# Side chains at the interface: a nanobody against LolA

Our target is LolA, the outer membrane lipoprotein carrier protein, from Halomonas.

Target sequence: MRYSLLALLLTVSLAATASDTETAPNVGTGSGANASLDLAELSQRLSEKAPECVEFQQQRWLADLGTQVDSQGYFQRQPQGFIWQTLAPVNDRVVLTPDNPDLPPGLKTMLPVLSGLLQGNWASLEQHFSIDLQGSIKQWNTTLTPSDDVVSERLEQIQLNGADRIDQLHLDFRNGDRLMLELSAVSCSDVIGQGSGEQPANDASDTPQEAQGRYQ

Starting nanobody, numbered sequentially along the chain: QVQLVESGGGSVQAGGSLRLSCAASGNISGIFLYGWFRQGPGKEREGVASIGTGDDKTYYTDSVKGRFTISQDNAKNTIYLQMNSLKPEDTAMYFCAGLTASKGGSIFFGYEYYWGRGTQVTVSS

Structure prediction before any mutation:
């Protein structure tokens, strides 16, 4: 029964043959694999589907030591940033929001870039990056190349890929470090509370831990 | 409030051995990797070896592979560098480093280093 509908669609596709003109297709045709990919449409879709809680697996190449460090944890979306919880190799919690007075100035400057990347708000990124978008709305890849001196001083490029959500992020740093994140949406009830009260050396919640990575 | 204190440096003839120690104290629970760096006369500082605090994964720069061994004793919070078959080019100030994730920097800023004051190793020919 469904094959009969597929055969009917094939007979109508003679009109779609006219859409195979040498004019570069700028709008999706049929499967969506070669559909025109609009950055604003992708950004809106990612933003609407952005999960509140995300598990991450992180791999970072440390150029100075020529080694890789693996870490894992989760982050929880905030209106203007994230609460970032690393669970391994160490238990560490950071409030990545602009109203956190303990953030280093350089990180505060980059927070809109981080937030835009991970929440699907990519309109703000065009002010700092040249964006090359490939694929379809359902399976896309993008490369962001810094276009201003502030970002270019730290980053060589950013690559993302995904489907309904952002699945992977790769960062190449000017110092030779490379970073990869693998992201998975999760229920907040499955992750929130992990790592929080289990930091025995830092139970001094009233003591600032500026160099220790502990959030207060 | 992390302190790293190196010891075990000194003078030795080529072909000899030394064992460096790095005692870590203070609020060290956030350190995920320890490393040894060295800086020779007129040279840039270079990484020598590293060890992951949780997984014991080790790395060595090519010039020391097979001669140097990094290890850790978590009960003593001490990191060791066993240096065998020492050569005059191993002459350097050796620094212990501890790495923590910076606030959110794992994406953009990488890791922060805590440094010891260093211990001198001199290898005579």

Every structure and binding outcome we discuss comes from computational prediction, with nothing measured at the bench.

## 1. G30E in CDR1

We begin with G30E, and predicted binding is essentially unchanged. The binder's Gly30 only grazes the target's Val90, and glutamate finds no lasting partner. The position seems to lie at the rim of the interface, where a charged side chain can face water at little cost. We keep the starting nanobody as the parent sequence.

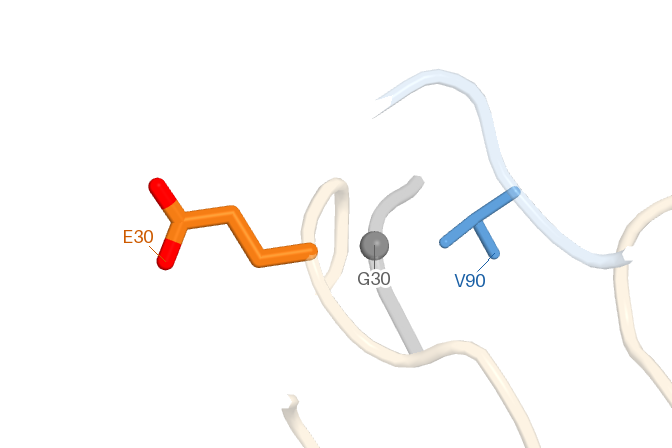
G30E beside the target's Val90, with the old side chain in gray, the new one in orange and target residues in blue. The close-ups each come from a single predicted structure, whose polar contacts are dashed; the description keeps to bonds found in a majority of the models.

## 2. F109H in CDR3

Next comes F109H, which scores level with the parent sequence. The binder's Phe109 rests against Leu107, in a helix of the target. Histidine holds that contact and reaches the target's Pro104, while the pose shifts and the binder's Tyr113 settles against the target's Asp64. A smaller, more polar ring apparently serves here, but it offers no advantage, so phenylalanine stays.

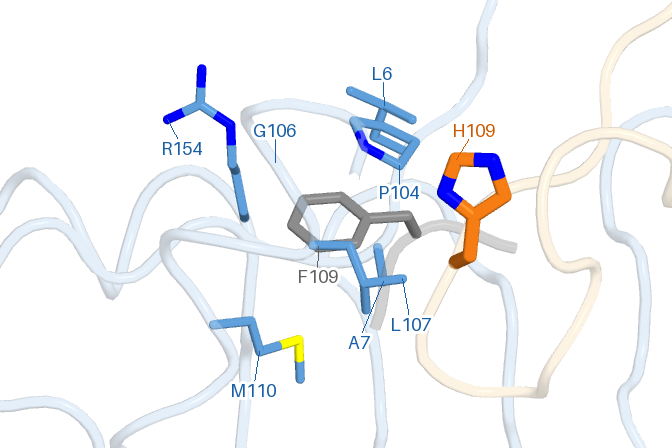
F109H among target residues including Pro104 and Leu107.

## 3. A101H in CDR3

With A101H, the modelled interaction gets weaker. The binder's Ala101 just brushes the target's Asp92, whereas histidine lies against Pro89 and Val90 in a target loop. The nanobody moves, and the backbone of its Phe109 gains a hydrogen bond to the target's Arg60.

Notice that these added contacts do not explain the decline. Perhaps making room for the ring compromises the fit as a whole. We retain alanine.

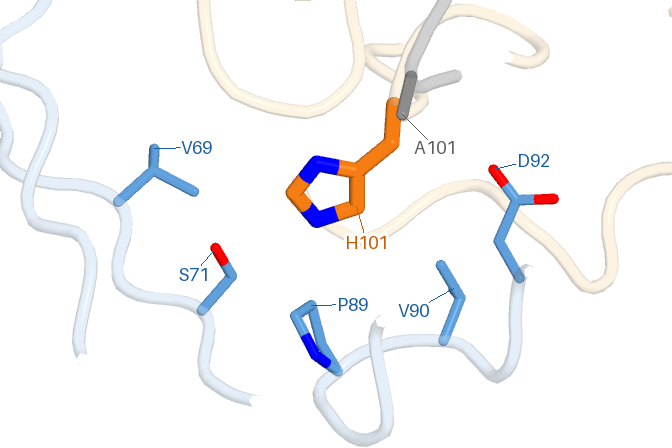
A101H near the target's Pro89, Val90 and Asp92.

## 4. Y59E in CDR2

Now we try Y59E, and predicted binding is stronger. Both tyrosine and glutamate pack against the target's Thr67, so the visible difference lies nearby. As the pose adjusts, the binder's Lys57 gives up a salt bridge with the target's Asp70 and forms a hydrogen bond to the backbone of Gln68.

Glutamate may suit this spot because its methylene groups can lean on the threonine while its charged tip stays in water. Glu59 becomes part of the parent sequence.

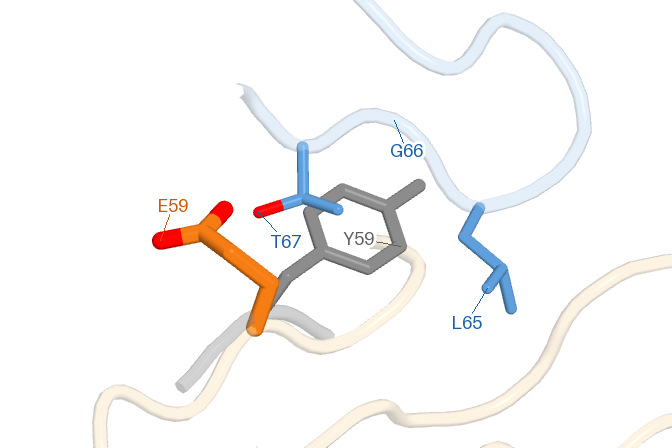
Y59E alongside the target's Leu65, Gly66 and Thr67.

## 5. F108V in CDR3

The replacement F108V is predicted to be harmless, though it brings no gain. The binder's Phe108 sits among the target's Leu114, Leu155, Ile158 and Leu171. In a shifted pose, the shorter valine keeps only Leu114.

We might expect a penalty for giving up that much hydrophobic packing, and the contacts do not tell us why none appears. The parent sequence keeps Phe108.

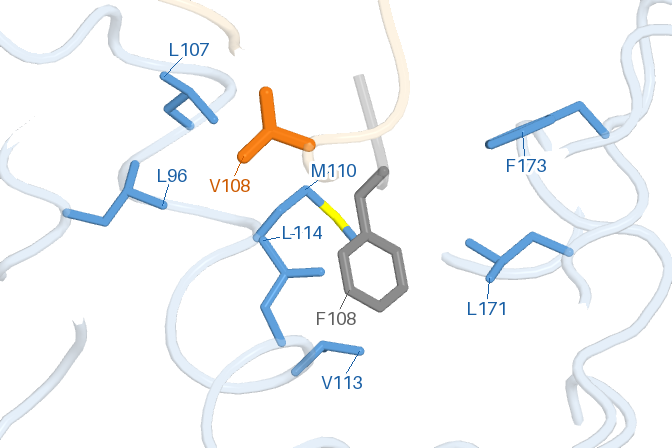
F108V surrounded by target residues including Leu114 and Leu171.

## 6. L99M in CDR3

L99M leaves the modelled interaction about where it is. The binder's Leu99 meets the target's Leu65, and methionine, with some movement of the pose, spans both Leu62 and Leu65. Each is a nonpolar side chain facing a nonpolar patch, which probably makes them interchangeable. We continue with leucine.

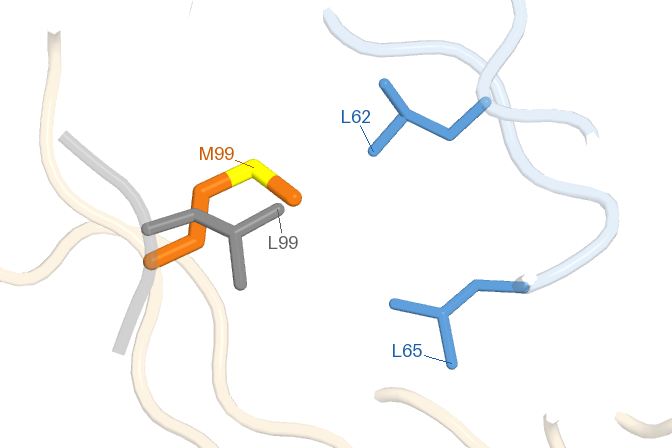
L99M facing the target's Leu62 and Leu65.

## 7. S50D in CDR2

S50D scores below the parent sequence. The binder's Ser50 fits against the target's Leu65, but aspartate loses that contact and only skims Thr67. In the altered pose, the binder's Tyr111 and Tyr113 pick up packing on the target's Val69 and Leu65, respectively, yet lose their hydrogen bonds to Asp177 and Asp64. The bond from the binder's Lys57 to the target's Gln68 goes too.

A carboxylate is costly to strip of water beside a leucine, and that plausibly drives the rearrangement. Serine remains.

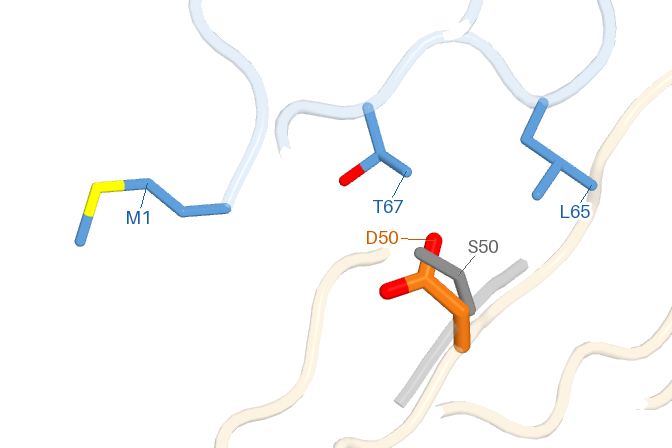
S50D close to the target's Leu65 and Thr67.

## 8. E59L in CDR2

We return to position 59 with E59L, and predicted binding is weaker. Leucine touches the target's Gln68 as well as Thr67, but the pose changes at a price. The binder's Ser50 leaves the target's Leu65, Ile107 leaves Trp84, and Lys57 loses its hydrogen bond to the Gln68 backbone.

Glutamate has now scored above both tyrosine and leucine. We can infer that this polar edge prefers a hydrophilic side chain to extra hydrophobic surface, and we keep Glu59.

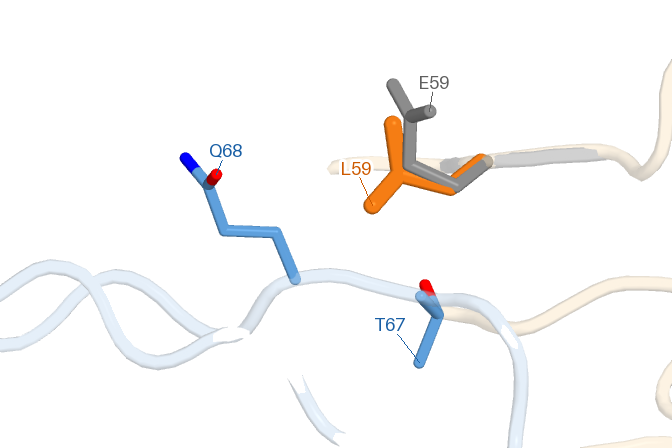
E59L by the target's Thr67 and Gln68, with the old binder superimposed on the new pose.

## 9. G104Y in CDR3

G104Y is predicted to be helpful. The binder's Gly104 makes only glancing contact with the target's Val94, Leu96 and Leu107. Tyrosine lies along the target's Asp102, Leu103, Pro104 and Leu107, and hydrogen-bonds to the Asp102 backbone. A broad ring with a polar tip seems to use surface that glycine cannot reach.

The pose also changes. The binder's Ala101, Tyr111 and Tyr113 gain packing on the target's Asp92, Val69 and Asp64, respectively. Meanwhile, its Leu99 leaves the target's Leu65, and the hydrogen bonds from Lys57 to Gln68 and Tyr111 to Asp177 disappear. The benefit may therefore reflect the whole rearrangement. Tyr104 joins Glu59 in the parent sequence.

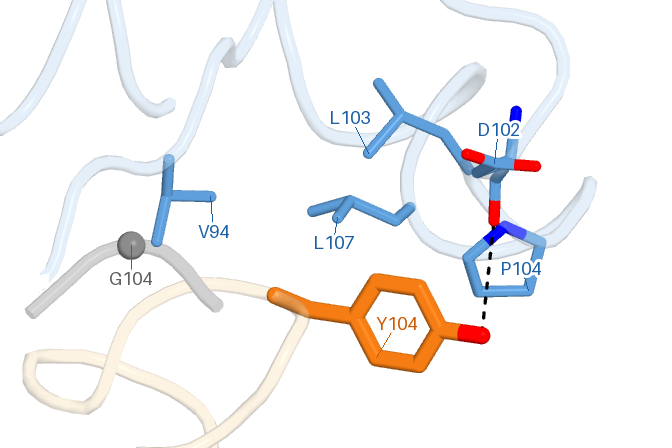
G104Y with the target's Asp102, Leu103, Pro104 and Leu107, the old binder overlaid on the new pose.

## 10. F32Y in CDR1

When we make F32Y, the modelled interaction gets stronger. The binder's Phe32 covers the target's Val69 and Pro89, and tyrosine extends that coverage to Val90. As the nanobody resettles, its Leu33 meets the target's Val69, Leu99 meets Leu62, and Ser106 hydrogen-bonds to Trp84. In exchange, the binder's Ala101 leaves the target's Asp92, and Tyr104 loses both its Asp102 hydrogen bond and its Leu103 contact.

The added hydroxyl has no evident bonding partner, so the gain probably comes from better seating against this nonpolar patch. We carry Tyr32 forward.

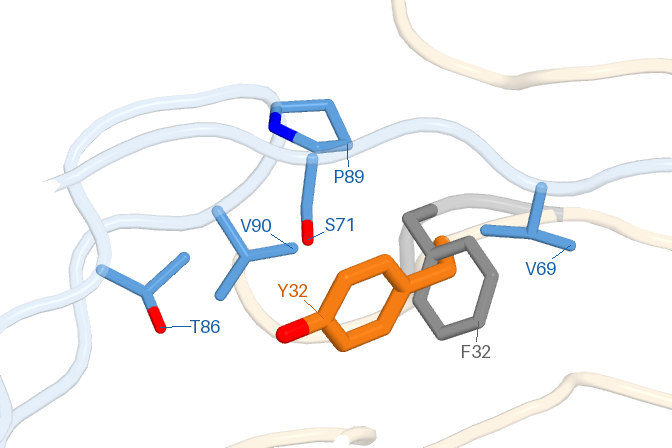
F32Y against the target's Val69, Pro89 and Val90, with the old binder aligned to the new pose.

## 11. Y113W in CDR3

With Y113W, predicted binding is much weaker. The binder's Tyr113 packs against the target's Asp64 and Leu65 and hydrogen-bonds to Asp64. Tryptophan preserves that bond and packs against Leu62 and Leu65, so locally little looks amiss.

Farther away, the binder's Ser50 gains a hydrogen bond to the target's Thr67, and Tyr104 gains packing on Leu107. However, the binder's Leu33 and Ser106 lose their packing on the target's Val69 and Trp84, and its Asp55 comes close to the target's similarly charged Asp70. The bulkier ring may strain the fit, although these changes only partly explain so large a drop. Tyrosine stays.

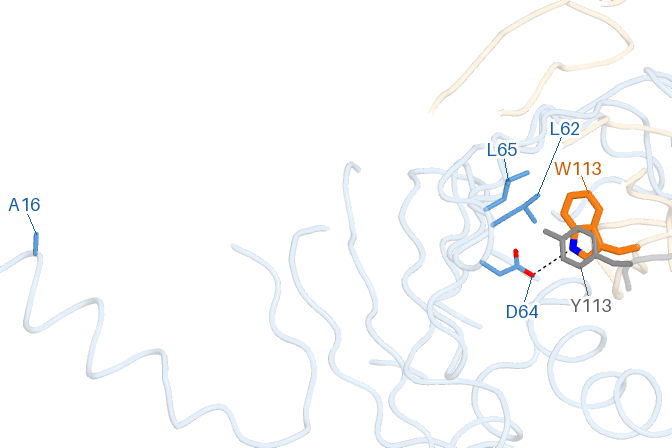
Y113W next to the target's Leu62, Asp64 and Leu65.

## 12. G105L in CDR3

G105L is predicted to be harmful. The binder's Gly105 lightly touches the target's Thr86, Asp92, Arg93 and Val94, while leucine ends up elsewhere, grazing Leu107 and Arg154. The binder's Ile107 gains packing on the target's Trp84, and Phe108 on Leu114 and Leu118. But the binder's Ser106 loses its hydrogen bond and packing with Trp84, and the Ile107 backbone lets go of the target's Arg60.

Glycine's small size and flexibility probably let the loop lie close to the target's strands, and we leave it in place.

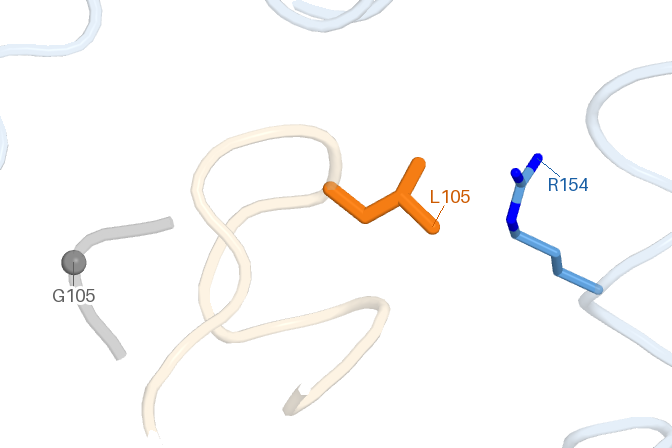
G105L and the target's Arg154, with the old binder placed over the new pose.

## 13. G30T in CDR1

G30T makes no appreciable difference to predicted binding. Like glycine, threonine merely brushes the target's Val90. Together with the glutamate result, this suggests a tolerant position that contributes little. The parent sequence is unchanged.

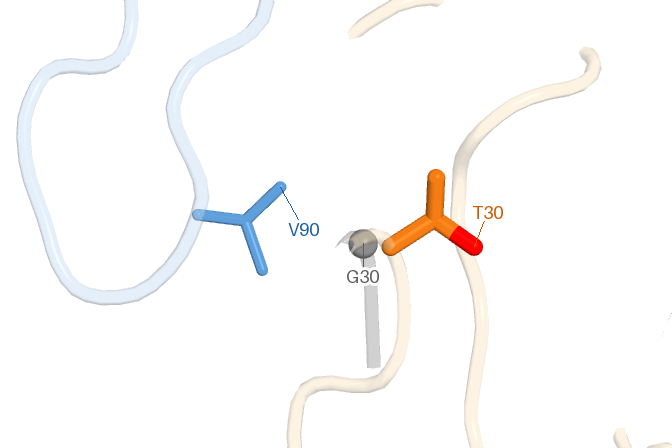
G30T in the vicinity of the target's Val90.

## 14. Y111R in CDR3

Y111R scores far below the parent sequence. Here the binder's Tyr111 lies on the target's Arg60 and Leu62 and again has its hydrogen bond to Asp177. Arginine packs on the target's Asp64 and forms salt bridges with Asp64 and Asp177, but abandons Arg60 and Leu62. The pose shifts, separating the binder's Ser106 from the target's Trp84, and Ile107 from Val69.

Those salt bridges look attractive, yet the ring's packing appears to matter more, perhaps because it steadies the rest of CDR3. We keep tyrosine.

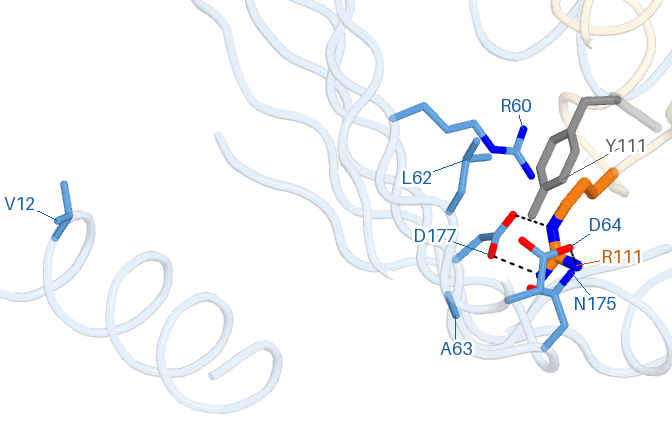
Y111R amid the target's Arg60, Leu62, Asp64 and Asp177.

## The best design

The best design combines Y59E, G104Y and F32Y. Its predicted binding is much stronger than that of the starting nanobody, and its interface is modelled with confidence.

Final sequence: QVQLVESGGGSVQAGGSLRLSCAASGNISGIYLYGWFRQGPGKEREGVASIGTGDDKTEYTDSVKGRFTISQDNAKNTIYLQMNSLKPEDTAMYFCAGLTASKYGSIFFGYEYYWGRGTQVTVSS

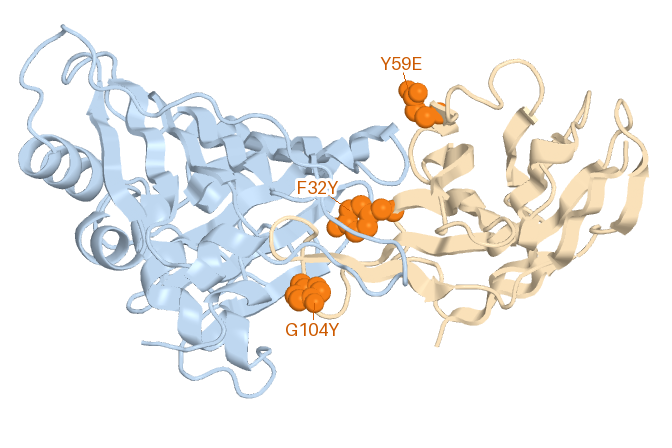
The whole final complex, with the target in pale blue, the binder in pale orange and side chains that differ from the start as orange spheres.

## What LolA wants from a binder

The predictions favor a CDR3 that lays hydrophobic side chains across the target's strands and secures them with hydrogen bonds. The binder's Phe108 meets the target's Gln58, Trp84, Leu169, Leu179 and Leu181, while Phe109 meets Phe82, Trp84, Val94, Leu96, Leu107 and Leu114. Valine at 108 and histidine at 109 are each tolerated, though tried only in earlier poses. The binder's Ser106 bonds to the target's Trp84, and the backbones of Ile107 and Phe108 bond to Arg60 and Gln58.

Around the target's Arg60 to Leu65, the models favor tyrosines at binder positions 111 and 113, combining ring packing with hydrogen bonds to Asp177 and Asp64. The binder's Phe37, a small neutral Ser50 and a nonpolar residue at 99 complete that patch. Its Tyr32 and Leu33 cover the target's Val69, with Tyr32 reaching Pro89 and Val90, and Glu59 is preferred beside Thr67. Tyrosine at binder position 104 is favored too, although it is not among the main contacts in the final pose.

The predictions argue against arginine at binder position 111 and tryptophan at 113 most strongly, and also against aspartate at 50, leucine at 59 and added bulk at 101 or 105. A new local contact is expected to help only when the rest of the interface stays well seated.